The target was a bacterial Ig-like domain-containing protein from Salinicoccus, possibly a single domain of it: MMLISGCGGQKDTVILSEPVPYQSLPAHAEGIFMALEEDIFYGTPEKMHVTLLNDSREVYHYGAYYQLEYKKDGMWHIVPYRENIFAKYPDFKNTGKLLEPNEGIEQNYLPEDLDLKLAPGNYRLVKTFIHSSDDYTVSVAVPFTIR

The starting design was a minibinder of 93 residues: MTKEEVLEEVKKRAKELLKKIEEYDKLGELNKEEGKELFKISKKFYLEVEELYKEFGDEKIEKVVQISELAYTSPPEGTQELKKELKDFLKEN

In silico complex, binder last:
């Protein structure tokens, strides 16, 4: 019996084997909103335009860092960054910025620049904010599709 | 401290934190108090290991420092990356 390689040279998305602990993350939590301008992409996104809104009275810290997750067998899994990404991009971290009460900002994420190879499938973008008390975080997520 | 003593101290702290992370993983989605505790222990680990790295410059712990910062600032996803890194670190050392 011959096994057919369905798409010669097709690359699967690299993921961590364990599913993430939080399988349901909302796009809104604790007054923090995140939205993607586009939720369908063709191939690894060149640019993902994101808006972040703090509709609370609290101050949060954040940075350039974001996480992508891939849905495999009904479960979300982390798409890991390559080992050297943080040395190559030292500003790709989750500190250094403030999101003030009633502030809205935009960020552009460039997965291709991080050498991510994303196969067609279902994904979510995850962003985490550190409360100014410096003792807890808030995470939000927005789904998107790569075709 | 010698570089060997630094490495052994980091390994000790890594084993302790990894055990705690695995205990929290058994709980699944954490409540607010559990999340605050994980944040506290993750931040403590980062600050202590970063101090050791700054003082002795041991390249063997550089990646542990980098990933541990992401862990406390970006749970729960950062915590899972740290879990993998700590396992690899302890296996290699």
């Amino acid at each position: 019996m011959m096994l057919i390689s369905g798409c010669g040279g097709q690359k699967d998305t690299v993921i961590l084997s364990e599913p993430v602990p939080y399988q349901s993350l909302p796009a809104h939590a604790e007054g923090i909103f995140m939205a993607l301008e586009e939720d369908i992409f063709y191939g690894t996104p060149e640019k993902m335009h994101v808006t972040l809104l703090n509709d609370s009275r609290e101050v949060y810290h954040y940075g350039a860092y974001y996480q992508l997750e891939y849905k495999k067998d009904g479960m979300w899994h982390i798409v890991p960054y390559r080992e050297n990404i943080f040395a190559k991009y030292p500003d790709f971290k989750n500190t250094g910025k403030l999101l003030e009460p009633n502030e809205g900002i935009e960020q552009n994420y460039l997965p291709e620049d991080l050498d991510l190879k994303l196969a067609p499938g279902n994904y979510r973008l995850v962003k985490t904010f550190i409360h100014s008390s410096d003792d807890y975080t808030v995470s939000v997520a927005v789904p998107f599709t790569i075709r | 401290m010698t570089k060997e003593e630094v490495l052994e101290e980091v390994k000790k702290r890594a084993k302790e934190l990894l055990k705690k992370i695995e205990e929290y993983d058994k709980l699944g989605e954490l409540n607010k108090e559990e999340g605050k505790e994980l944040f506290k222990i993750s931040k403590k680990f980062y600050l202590e290991v970063e101090e050791l790295y700054k003082e002795f410059g041991d390249e063997k712990i550089e990646k542990v420092v980098q990933i541990s910062e992401l862990a406390y600032t970006s749970p729960p996803e950062g915590t899972q990356e740290l879990k993998k890194e700590l396992k690899d670190f302890l296996k290699e050392n």

The site spanned several strands and loops of the target. The binder's second helix lay against target residues Ile130 and Asp134 to Thr137, and its third against Tyr65, Glu83, Phe86 and Asn94. Its fourth helix faced Glu18, Pro21 and Ile78, while the loop after its first met Tyr22. All structures and outcomes here were computed, and none was confirmed by experiment. Each variant was made from, and compared with, the best design so far, termed the incumbent.

## Variant 1

K36P+F39Y+S74N sharply reduced predicted binding. In the second helix, Pro36 lost the lysine's contact with target Asp135, and Tyr39 no longer reached target Asp134. Asn74 exchanged the serine's hydrogen bond to target Asn94 for one to the backbone of Phe92. The whole pose shifted, possibly because proline disrupts helices.

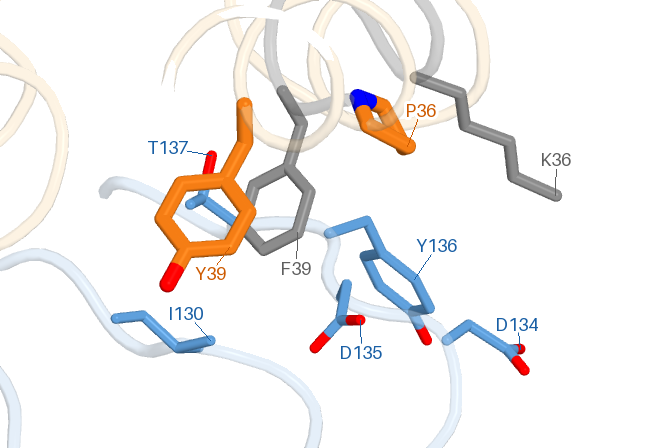
F39Y and K36P beside target Ile130 and Asp134 to Thr137, with old side chains gray, new ones orange and target residues blue. In every panel, a dashed line is a polar contact in that particular model; the text goes by what most predictions agree on, which may be fewer bonds.

## Variant 2

With F39Y+T73Y+K83F, predicted binding was again greatly reduced. The binder could not be placed reliably, leaving its new contacts unknown. Phe39 and Thr73 had both rested on target Ile130, where larger side chains may have crowded each other, and phenylalanine could not replace the salt bridge from Lys83 to target Glu18.

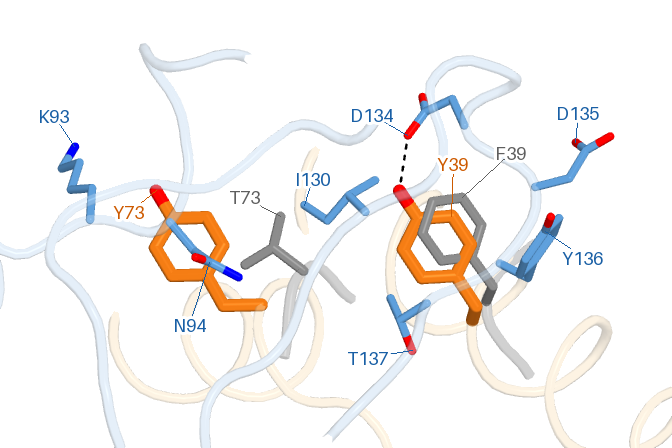
F39Y and T73Y near target Asn94, Ile130 and Asp135.

## Variant 3

P76A+E81D reduced predicted binding. At the start of the fourth helix, Pro76 had lain against target Pro21 and Tyr22, whereas the smaller alanine reached only Tyr22. Binder position 81 merely grazed the target with either acid, making the lost packing the likelier cause.

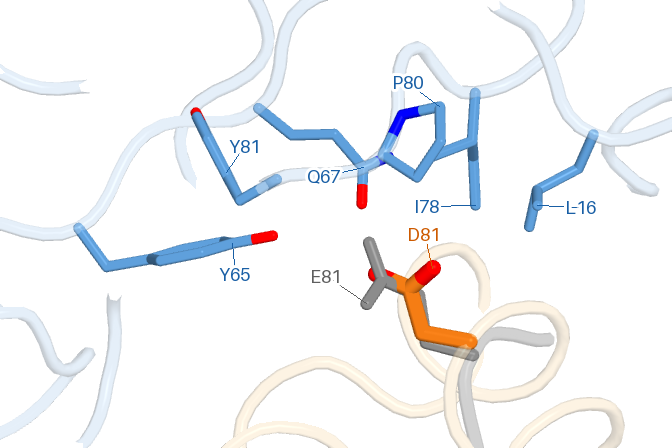
E81D near target Leu16, Ile78 and Pro80.

## Variant 4

K63Y+S74T improved predicted binding and became the incumbent. In the third helix, Tyr63 gave up the lysine's salt bridge to target Glu83 but packed against both that residue and Phe86. Thr74 lost the serine's hydrogen bond to target Asn94 but, with its extra methyl group, fitted against Tyr65, Asn94 and Thr128. Broader packing may have outweighed the polar losses.

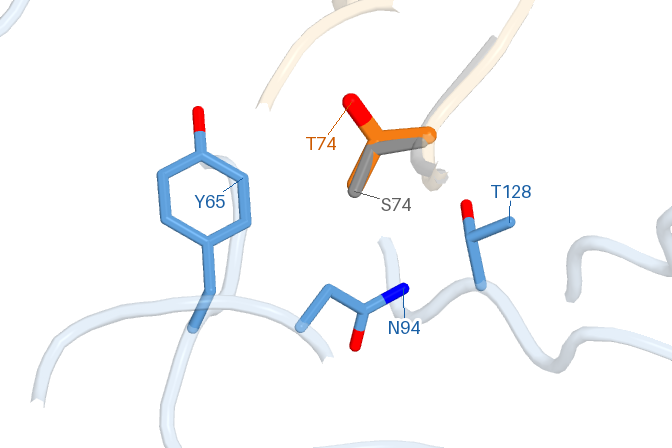
S74T among target Tyr65, Asn94 and Thr128.

## Variant 5

Predicted binding was strongly reduced by K36M+E81N+K83E. In the incumbent, Lys36 and Lys83 formed salt bridges with target Asp135 and Glu18, and Glu81 hydrogen-bonded to target Tyr65 and Gln67. All these bonds disappeared, and the new side chains scarcely met the target. Removing positive charge opposite acidic residues was probably costly.

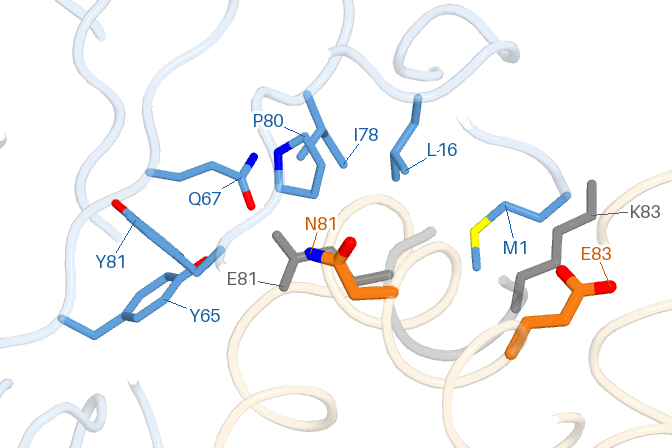
E81N and K83E with target Met1, Tyr65, Gln67 and Ile78.

## Variant 6

E29R+P76M led to reduced predicted binding. Binder loop position 29 stayed against target Tyr22 despite the charge reversal. Met76, like alanine before it, kept target Tyr22 but lost Pro21, and the binder's neighbouring Glu77 shifted its contacts. Proline's rigid ring may have set the start of this helix better than a flexible chain.

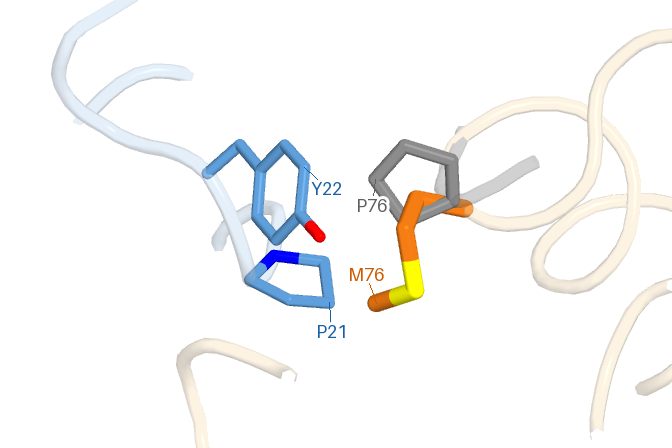
P76M beside target Pro21 and Tyr22.

## Variant 7

G28E+K87M caused a large reduction in predicted binding. Neither binder position had much contact before or after, but next to position 28, Glu29 left target Tyr22 and Leu30 lost its backbone hydrogen bond to that residue. Glycine may have permitted a loop shape that glutamate could not adopt.

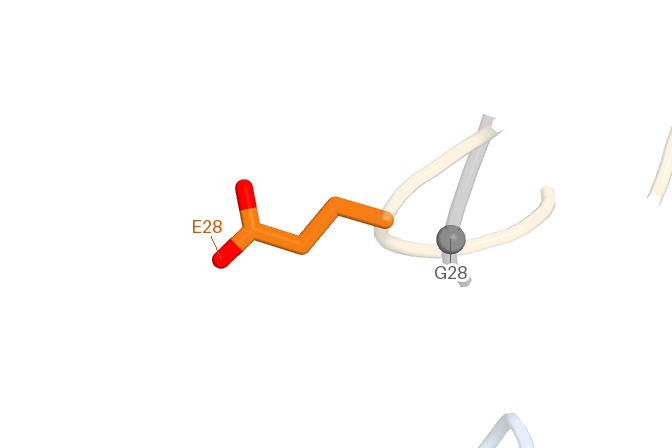
G28E, with no target residue near enough to be drawn.

## Variant 8

For K43L+K87R, predicted binding was severely reduced. No dependable pose emerged. Lys43, in the second helix, had formed a salt bridge with target Asp134 that leucine could not supply. Since Lys87 had no stable contact and arginine preserved its charge, K43L was the more plausible cause.

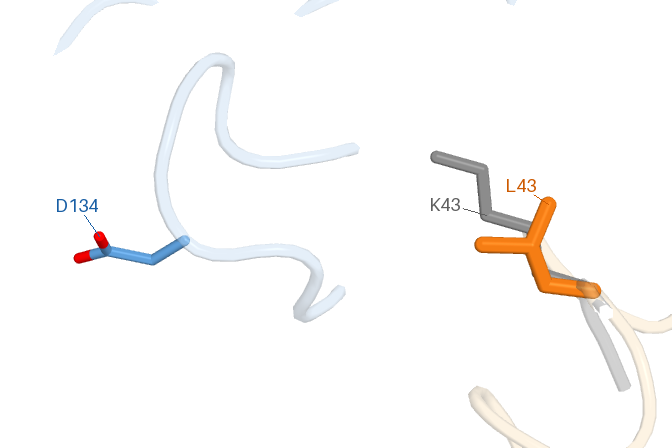
K43L opposite target Asp134.

## Variant 9

K36R+T74V reduced predicted binding. Arg36 retained the salt bridge to target Asp135, and Val74 touched the same target residues as threonine, so the contacts did not explain the result. Threonine's hydroxyl may have suited its partly polar surroundings, or arginine may have fitted less well.

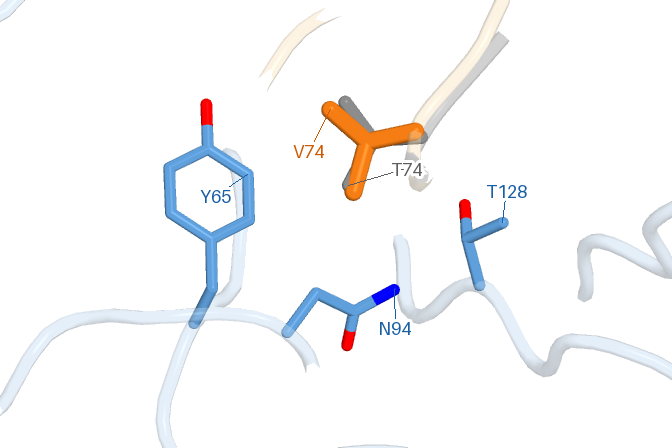
T74V among target Tyr65, Asn94 and Thr128.

## Variant 10

Predicted binding was reduced with G28V+L30F+E81H. Phe30 packed against target Tyr22 but lacked the backbone hydrogen bond made by leucine. His81 lost the glutamate's bonds to target Tyr65 and Gln67 and made only glancing contacts. As in variant 7, replacing the binder's Gly28 coincided with a looser hold on target Tyr22.

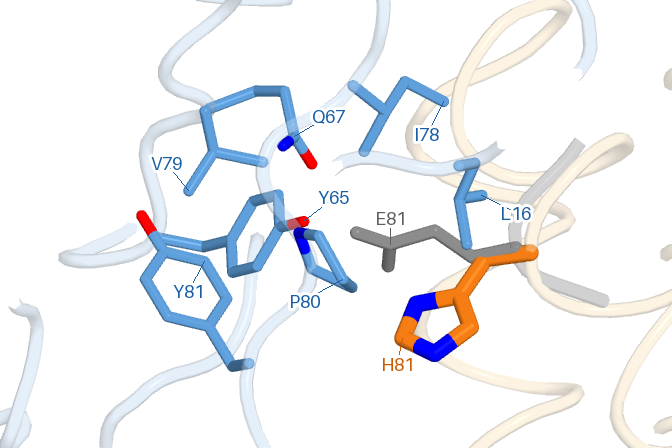
E81H near target Leu16, Tyr65, Gln67 and Tyr81.

## Variant 11

L70I+E81Y gave improved predicted binding and was carried forward. In the third helix, Ile70 kept the leucine's contacts with target Tyr65 and Phe86 and added Lys93. The binder's new Tyr81 surrendered the glutamate's hydrogen bonds, but lay against target Ile78 and Pro80 and bonded to the backbone of the target's own Tyr81. Its ring plausibly suited this nonpolar patch.

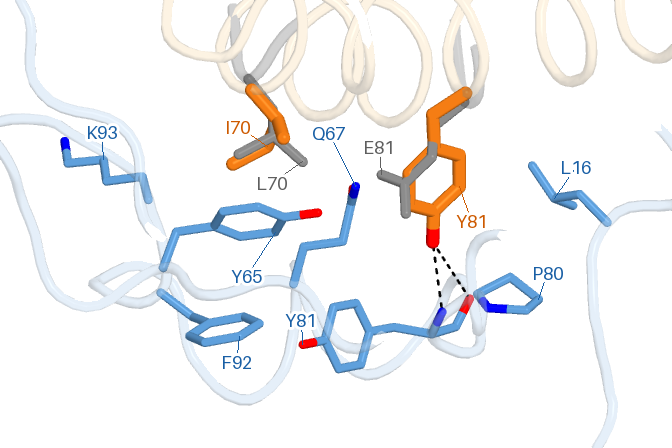
E81Y and L70I with target Tyr65, Pro80, Tyr81 and Lys93.

## Variant 12

Y63Q+I67R resulted in reduced predicted binding. Gln63 gained a hydrogen bond to target Glu83 but left Phe86, as did the binder's Gln66. Arg67 still touched target Phe86, although a charged side chain was probably a poorer partner for that ring than isoleucine.

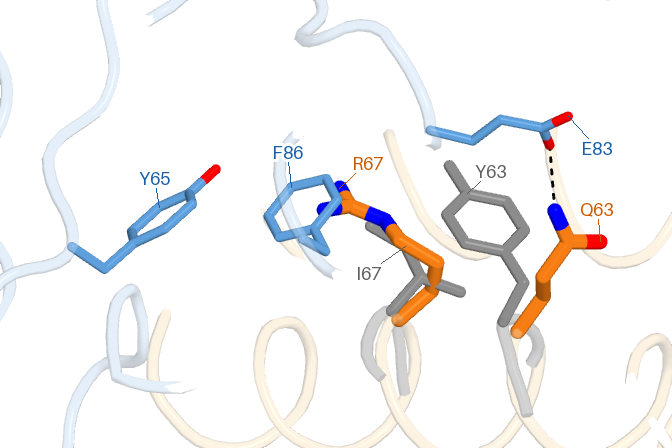
Y63Q and I67R beside target Glu83 and Phe86.

## Variant 13

With F39H+I67V, predicted binding was reduced. The smaller, more polar His39 only brushed target Asp135, where phenylalanine had spanned Ile130 to Thr137, and the salt bridge from binder Lys36 vanished. The shorter Val67 no longer held target Phe86. Both replacements removed nonpolar contact, and either could have been responsible.

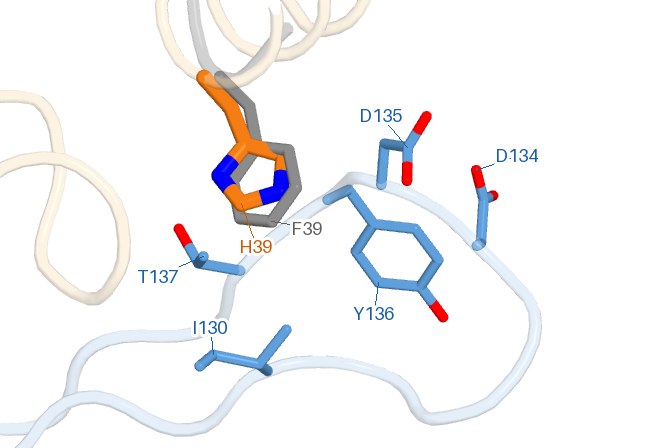
F39H facing target Ile130 and Asp134 to Thr137.

## Variant 14

L30F+I70L reduced predicted binding. This time Phe30 preserved the backbone hydrogen bond to target Tyr22, while restoring leucine at binder position 70 removed the contact with target Lys93. This suggested that isoleucine's branching fitted better, although a cost from Phe30 could not be excluded.

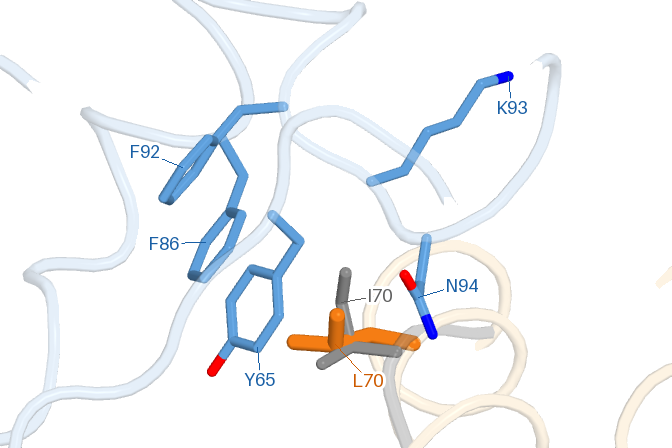
I70L near target Tyr65, Phe86 and Lys93.

## Variant 15

Predicted binding was greatly reduced by L30W+F39W+E69Y. Trp30 lost the hold on target Tyr22. Trp39 packed against target Asp135 and Tyr136 but left Ile130 and Thr137, and binder Lys36 lost its salt bridge. Tyr69, replacing a peripheral glutamate, gained target Tyr65 and Asn94, apparently too little to offset the bulky tryptophans.

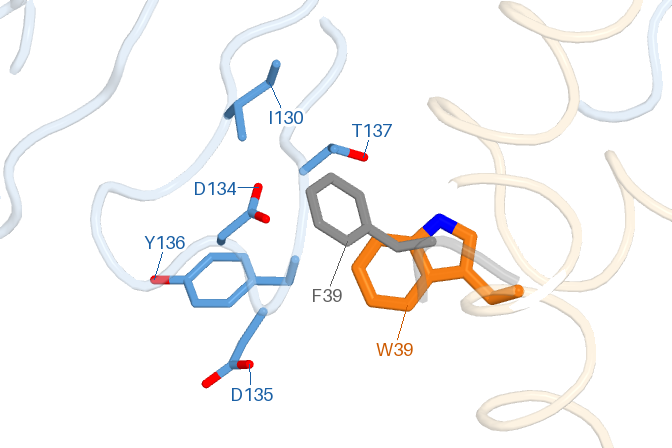
F39W facing target Ile130 and Asp134 to Thr137.

## Variant 16

Y63R+Y81L left predicted binding essentially unchanged, and the incumbent was retained. Arg63 hardly reached target Glu83, and Leu81 kept only target Ile78. The binder's Glu77 regained packing against target Glu69 and Ile78, perhaps in compensation. Neither tyrosine therefore seemed indispensable.

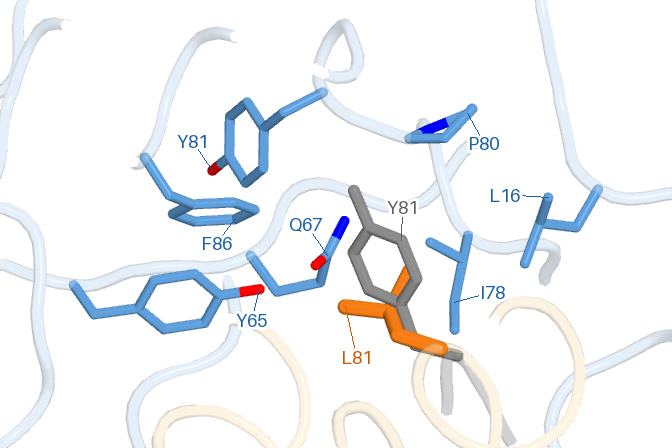
Y81L near target Ile78, Pro80 and Tyr81.

## Variant 17

P75V+E77V+Q80P improved predicted binding, making it the new incumbent. Glu77, early in the fourth helix, had formed a salt bridge with target Arg124 but sat near the like-charged Glu69. Val77 instead packed against target Leu25, Val126 and Ser139, and its backbone bonded to Gln67. In the preceding loop, Val75 exchanged proline's packing on target Thr137 for a backbone hydrogen bond. Pro80 shed the glutamine's hydrogen bonds but stayed against target Pro21 and Ile78. A nonpolar fit without charge repulsion was a plausible explanation, although no replacement was tested alone.

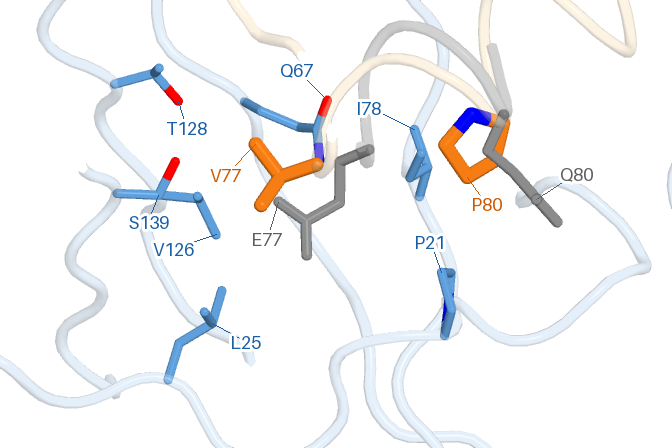
E77V and Q80P with target Pro21, Leu25, Gln67, Ile78, Val126 and Ser139.

## Variant 18

E29K+T73N+T74L brought a reduction in predicted binding. Lys29 remained against target Tyr22. Asn73 added a hydrogen bond to the backbone of target Asn94 but left Ile130, and Leu74 kept only target Tyr65. The binder's Lys36 and Phe39 also lost contacts, suggesting that the compact threonines had helped seat the neighbouring helix.

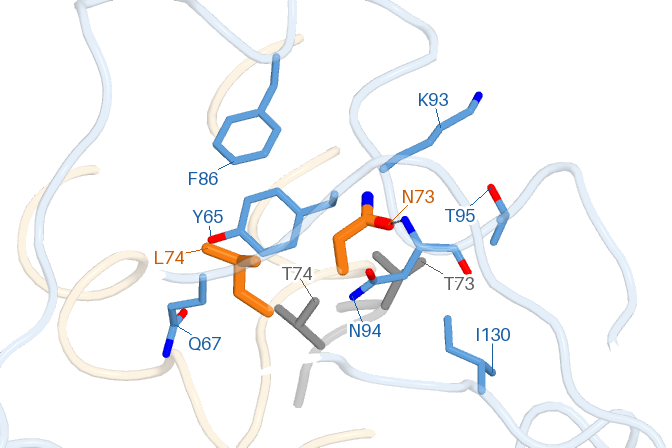
T73N and T74L near target Tyr65, Asn94 and Ile130.

## Variant 19

Predicted binding was about the same with K84Y+E85D, which was not carried forward. In the fourth helix, Tyr84 kept the lysine's contact with target Leu16 but lost Met1, while the shorter Asp85 no longer approached the like-charged target Glu83. These peripheral changes may have cancelled out or mattered little.

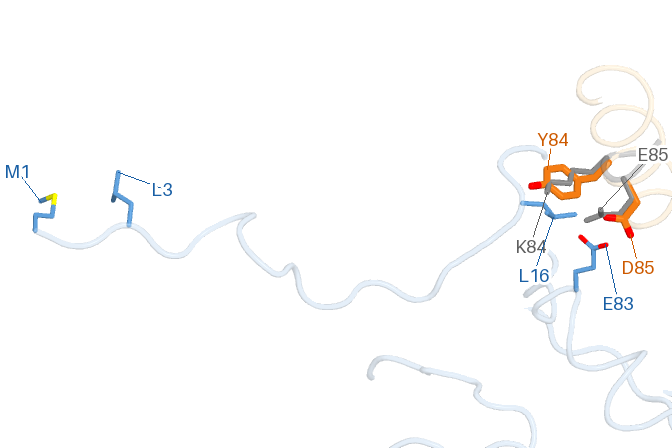
K84Y and E85D near target Met1, Leu16 and Glu83.

## The final design

Variant 17 was the best overall, carrying K63Y+L70I+S74T+P75V+E77V+Q80P+E81Y: MTKEEVLEEVKKRAKELLKKIEEYDKLGELNKEEGKELFKISKKFYLEVEELYKEFGDEKIEYVVQISEIAYTTVPVGTPYLKKELKDFLKEN

Its predicted binding was greatly improved over the starting design, and its interface was modelled with confidence.

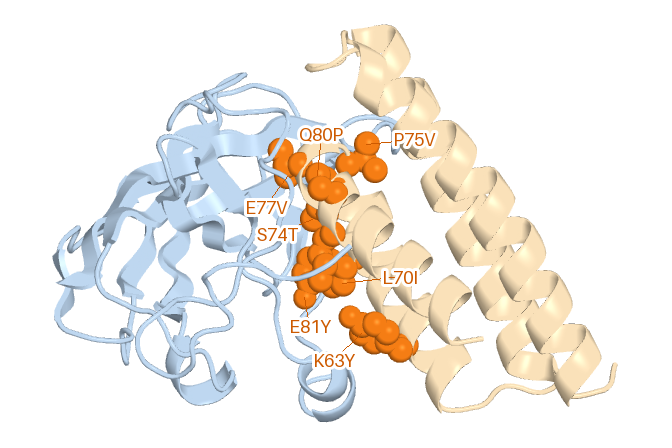
The final complex, with the target pale blue, the binder pale orange and side chains that differ from the start as orange spheres.

The predictions favored a closely fitted, largely nonpolar centre, although the replacements always came in groups. This comprised Phe39 against target Ile130 and Thr137, Ile67 and Ile70 against target Phe86, threonines at binder positions 73 and 74 beside target Asn94, and Val77 against target Leu25 and Val126. Val75 supplied a backbone hydrogen bond, and Pro76 and Pro80 covered target Tyr22, Pro21 and Ile78. Tyrosines suited binder positions 63 and 81 but were replaceable.

Around this centre, the predictions favored lysines at binder positions 36, 43 and 83, opposite target Asp135, Asp134 and Glu18, and a loop retaining Gly28 and Leu30 beside target Tyr22. They argued against removing those charges, reshaping that loop, substituting larger or more polar rings at position 39, or lengthening the side chains at positions 73 and 74.